# Designing a minibinder against an antibiotic biosynthesis monooxygenase family protein

The target is an antibiotic biosynthesis monooxygenase family protein from Sphingomonadaceae.

Target sequence: MIQELNIVHVDPKGLTEFENAFAKARELLLHCPGCLGAGLLRSIEVAGKYLVRVDWAELSDHVDRYPASAIAPQVRALLAPHIKAIDPGHFQQVAP

Starting binder, the first reference: SRSLEGLSPEDQAFERLMWLYRATAGLITPEQFLEFFPGYVSDPALAERVQARIRERIRREEAQ

Here is the predicted structure of the unmutated complex.
Amino acid sequence: MIQELNIVHVDPKGLTEFENAFAKARELLLHCPGCLGAGLLRSIEVAGKYLVRVDWAELSDHVDRYPASAIAPQVRALLAPHIKAIDPGHFQQVAP
Amino acid sequence: SRSLEGLSPEDQAFERLMWLYRATAGLITPEQFLEFFPGYVSDPALAERVQARIRERIRREEAQ
């Protein structure tokens, strides 16, 4: 299992809209082969800063299978309009 | 990673950026990635040297 963890910065004028768009995106992501879960965390300190989390069974489920799917363009259409900056990454848990 | 060891700095940056492009395909558009990616390379001269190559590779992939 790996975690896709993305720090995203969203236009402060559309925060509720972004959170609603993520809820729709999450429902789509949960249908992706190898997707084990997804969540959204809001920064306490910085308005418009979020952590987007998607859990994948294997790295290839995210970087190979997901981009080739019909779901990826739909998730992108929901989320990309809100994103002003992104710091992407994949992480493997090495300790609880 | 180890597969990048022995590549030139330009080739290493190119491979890492293409990985990041694919990793962000479900979150941002190709145009947003092209806007953001110079910030992922610590050396601005290196970012400039790979820019045409990254733009062309993404253009080719998006045309498929």

All structures and outcomes are computed rather than measured, with each effect judged by comparing predicted interfaces.

## The binder's loop and helix 2

Problem: What does L27→E, in the loop between binder helices 1 and 2, do to predicted affinity?

Solution: Predicted affinity is lower, so the reference stays. L27 rests against target N6 and I86 and shares a backbone hydrogen bond with target A80. With glutamate, no reliable pose emerges, suggesting that this partly nonpolar site disfavors a charge.

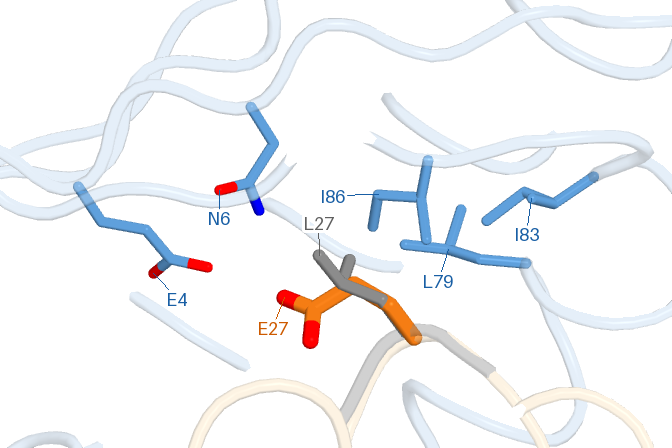
L27→E, with the old side chain gray, the new one orange, and target residues including N6 and I86 blue. Throughout, dashed lines are the polar contacts of just the one model drawn; a bond that most other predictions lack is treated as absent in the text.

Problem: How does L27→W compare with the reference?

Solution: Computed binding is essentially unchanged, and leucine stays. W27 hydrogen-bonds to target E4 and touches target V52, V54, V75, L79 and I86, while the binder's G26 backbone gains a bond to target Y66. Losing leucine's contacts with N6 and A80 may offset these additions.

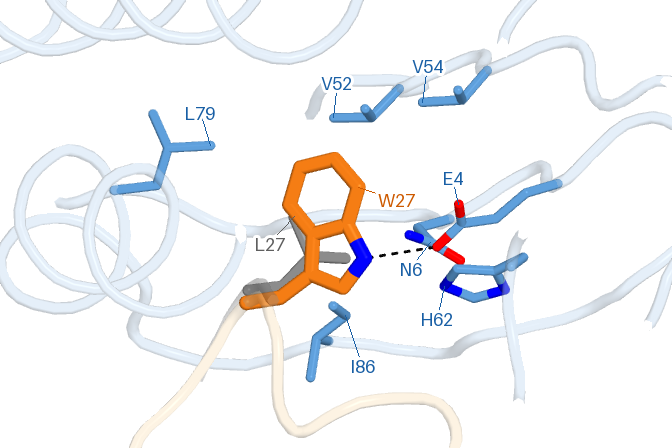
L27→W among target E4, V52, V54, L79 and I86.

Problem: What follows from L27→Q/Q32→F/F36→I, spanning the loop and helix 2?

Solution: Computed binding goes down, and the variant is dropped. In the reference, Q32 hydrogen-bonds to the target backbone at A80 and I83, and F36 covers target K84, A85 and I86. The variant's placement is uncertain. Phenylalanine cannot make glutamine's side-chain bonds, although any of the changes could contribute.

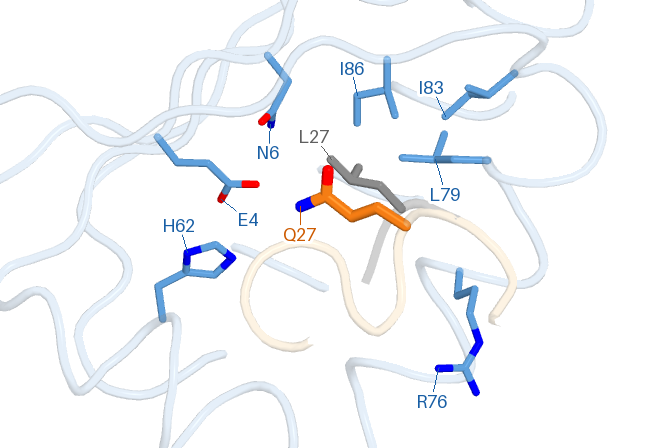
L27→Q, overlaid on the reference pose, near target N6, L79 and I86.

Problem: How does F36→M fare alone in helix 2?

Solution: Predicted affinity is higher, making this the reference. Flexible M36 lies against target I83, K84 and A85. Binder F37 takes over from Y40 at target I86 and P88, and binder T29 meets target R76, so the benefit may come from broader repacking.

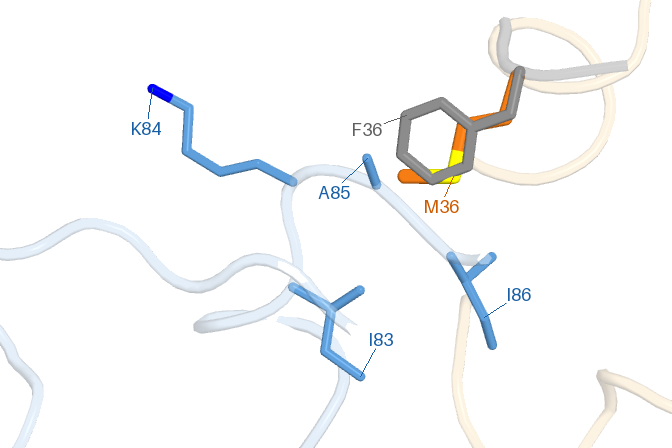
F36→M beside target I83, K84, A85 and I86.

## Helix 1 and the adjoining loop

Problem: What is the effect of R22→E/G26→V/I28→A/Q32→E, in and around the loop?

Solution: Computed binding goes down sharply; the reference stands. G26 shares a backbone hydrogen bond with target R76, I28 touches target I83 and I86, and Q32 bonds to the target backbone, while R22 makes only glancing contact. The variant has no dependable pose. Valine may restrict the loop and alanine removes nonpolar surface, but neither effect is isolated.

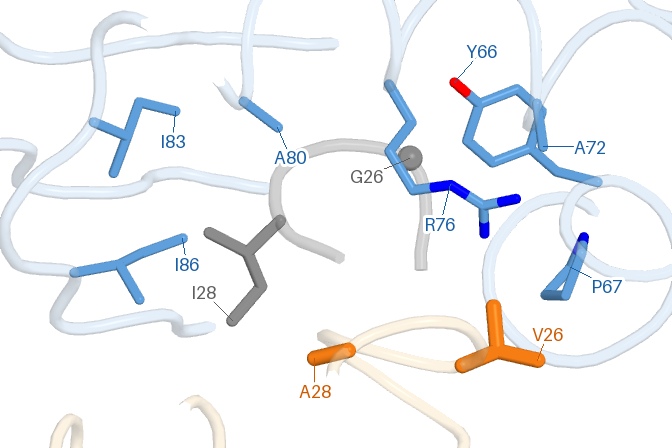
G26→V/I28→A, overlaid on the reference pose, near target R76, I83 and I86.

Problem: Which way does W19→L, in helix 1, move computed binding?

Solution: It goes up, and L19 joins the reference. W19 touches target L59, V63 and H90, whereas leucine keeps only V63. Binder T29 and Q32 also lose packing against target R76 and A80, respectively. The contacts do not explain this gain.

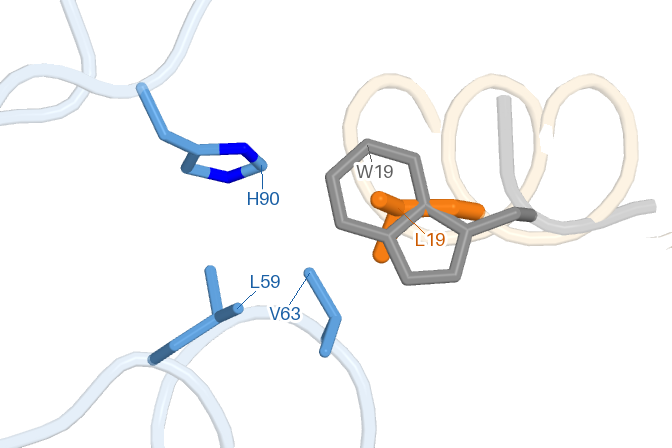
W19→L beside target L59, V63 and H90.

Problem: What happens with T24→Y/L27→Q/Q32→F, in the loop and both flanking helices?

Solution: Predicted affinity is far lower, and nothing is kept. In the reference, T24 meets target P88, L27 meets target N6, I83 and I86, and Q32 bonds to the target backbone. The variant cannot be placed reliably; crowding by tyrosine, a more polar loop and lost hydrogen bonds are all possible causes.

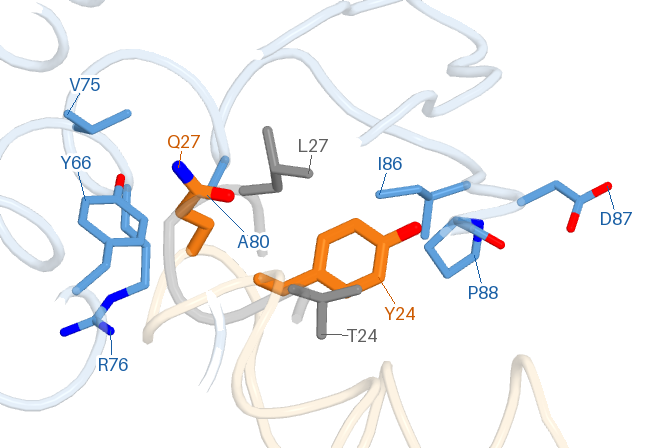
T24→Y/L27→Q, overlaid on the reference pose, near target A80, I86 and P88.

Problem: How does R2→T/L20→A/L27→N/M36→I, stretching from the N-terminus to helix 2, perform?

Solution: Computed binding goes far down, leaving the reference in place. R2 only grazes target D64, but L20 contacts target P88, L27 the patch around target I83 and I86, and M36 target K84 and A85. No convincing complex is predicted, perhaps because several packing contacts are disturbed together.

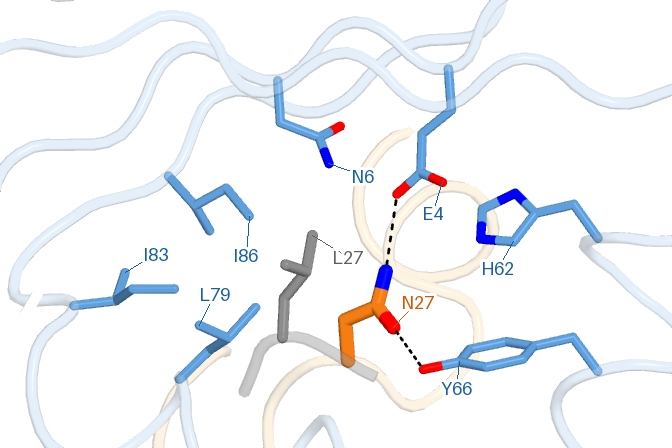
L27→N among target N6, L79, I83 and I86.

Problem: What does T24→S/A25→N/L27→W do where helix 1 enters the loop?

Solution: Predicted affinity is higher, and the variant becomes the reference. The pose shifts. S24 keeps target P88 and adds I86. N25 exchanges alanine's contacts with target P67 and R76 for hydrogen bonds to target E4 and H62. W27 gives up target N6, A80 and I86 to lie among V52, V75, R76, L79 and I83.

Binder A23 moves its backbone bond from target H62 to N6 and meets P88 and G89, while binder G26 loses its bond to target R76. Since tryptophan alone is neutral in the starting design, the gain may depend on its neighbors.

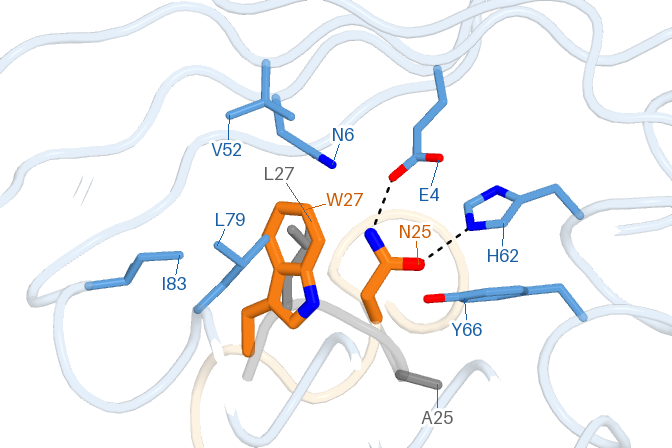
A25→N/L27→W among target E4, V52, H62, L79 and I83.

Problem: Where does N25→F/W27→P/M36→R, in the loop and helix 2, leave predicted affinity?

Solution: It is much lower, so the reference holds. N25 bonds to target E4 and H62, W27 fills the pocket around target V52 and L79, and M36 touches target I86. The new pose is unreliable, plausibly because the changes remove an amide and a large ring while adding charge near nonpolar surface.

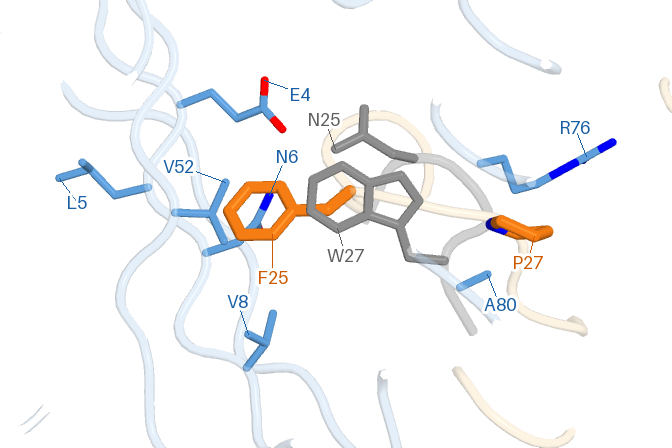
N25→F/W27→P, overlaid on the reference pose, near target E4, V52 and R76.

## The interface and its outskirts

Problem: What results from R2→A/N25→V/W27→T/I54→L, covering the N-terminus, loop and helix 3?

Solution: Computed binding goes down steeply, and the variant is discarded. In this reference R2 forms a salt bridge with target D64, while I54 has no consistent partner. The variant lacks a trustworthy pose. Alanine cannot keep that bridge, valine lacks N25's amide, and threonine is probably too small for W27's pocket.

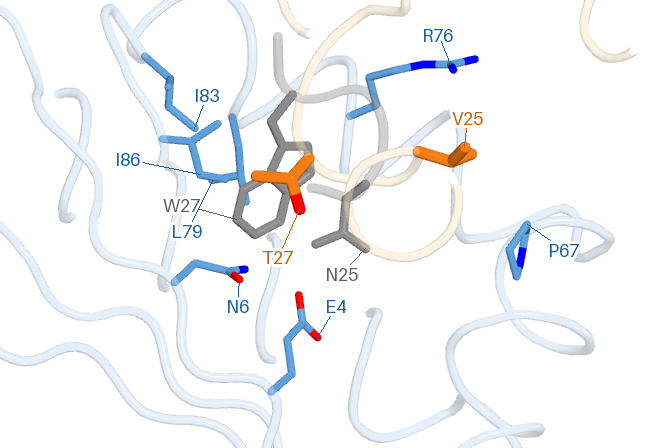
N25→V/W27→T near target E4, R76, L79 and I83.

Problem: How does R22→H/G39→R/Q51→R/I54→V, spread over the three helices, fare?

Solution: Computed binding goes up, and all four changes enter the reference. H22 touches target V63, as arginine does before it. R39 newly brushes target I86, while binder positions 51 and 54 have no steady contact in either design. These small differences neither explain the gain nor single out a change.

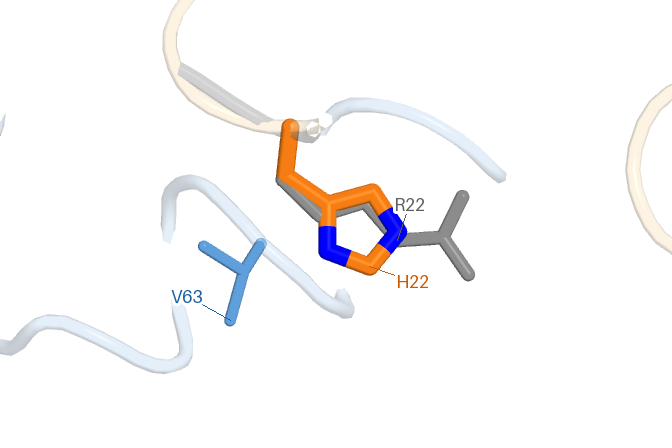
R22→H beside target V63.

## The target's P88 patch and nonpolar pocket

Problem: What does L19→V/S24→W/W27→M/Q32→E do across helix 1, the loop and helix 2?

Solution: Predicted affinity is far lower; the reference is retained. L19 makes only faint contact, but S24 sits against target I86 and P88, W27 occupies the pocket, and Q32 bonds to the backbone of target K84. The variant finds no clear pose. Extra bulk at 24, a lost ring at 27 or charge at 32 could each interfere.

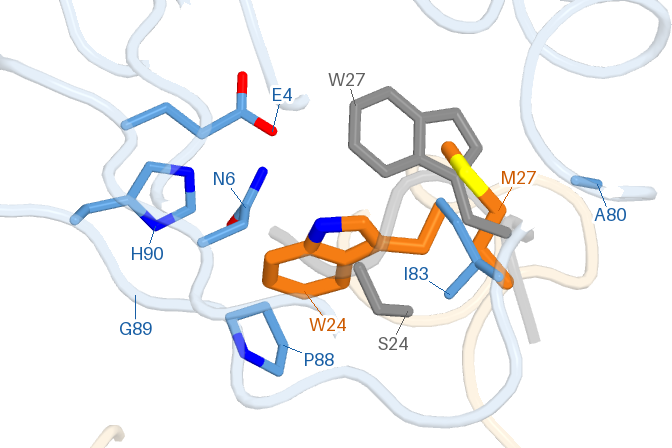
S24→W/W27→M near target N6, I83, P88 and H90.

Problem: What comes of A23→V/M36→T/Y40→F, in helices 1 and 2?

Solution: The variant has much lower predicted affinity and is set aside. A23 nestles against target P88, G89 and H90, with its backbone bonded to target N6. M36 also meets P88, which Y40 only skims. The resulting pose is uncertain; branched valine may crowd alanine's space, though the other changes may matter too.

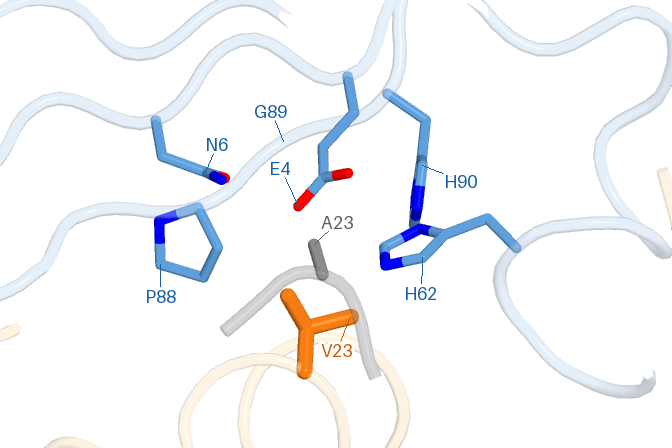
A23→V among target N6, P88, G89 and H90.

Problem: How does computed binding respond to L20→E in helix 1?

Solution: It goes down greatly, so leucine stays. L20 leans on target P88, whereas the glutamate variant has no credible bound arrangement. Proline's nonpolar ring probably suits a hydrocarbon neighbor much better than a carboxylate, which is costly to remove from water.

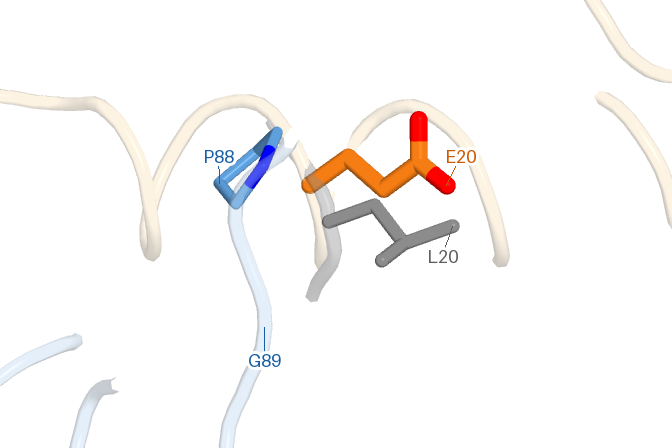
L20→E beside target P88 and G89.

Problem: What happens when W27→L restores the loop's original leucine?

Solution: Predicted affinity is lower, and tryptophan remains. Leucine keeps target R76, L79, I83 and I86 and adds A80, but no longer reaches V52 or V75. Binder Q32 also loses its bond to target K84. The larger ring appears useful in this pose, although the two residues are about equal in the starting design.

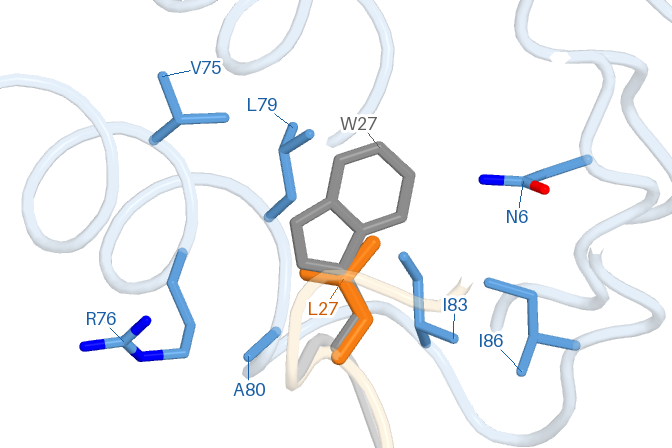
W27→L among target V75, R76, L79, A80, I83 and I86.

## The whole interface

The best design carries W19→L/R22→H/T24→S/A25→N/L27→W/F36→M/G39→R/Q51→R/I54→V. Its predicted affinity is far higher than the starting binder's, and its interface is modelled with confidence.

Final sequence: SRSLEGLSPEDQAFERLMLLYHASNGWITPEQFLEMFPRYVSDPALAERVRARVRERIRREEAQ

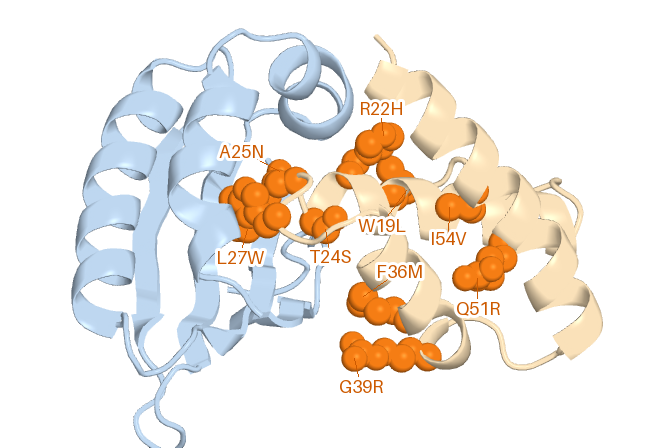
The final complex, with the target pale blue, the binder pale orange, and side chains that differ from the start as orange spheres.

The predictions favor nonpolar side chains at two binder positions, each supported by single changes: leucine at 20 against target P88, and, in the final pose, tryptophan at 27 in the pocket lined by target V52, V75, L79, I83 and I86. Single changes also favor methionine over phenylalanine at binder position 36 and leucine over tryptophan at 19.

With less certainty, because the evidence comes from combined changes, they favor small binder residues at 23 and 24 beside target P88, asparagine at 25 for target E4 and H62, isoleucine at 28 against target I86, and glutamine at 32 for the target backbone. They disfavor glutamate at binder position 20 or 27, along with combinations that put small or polar residues at 27, add bulk at 23 or 24, or remove the amides at 25 and 32.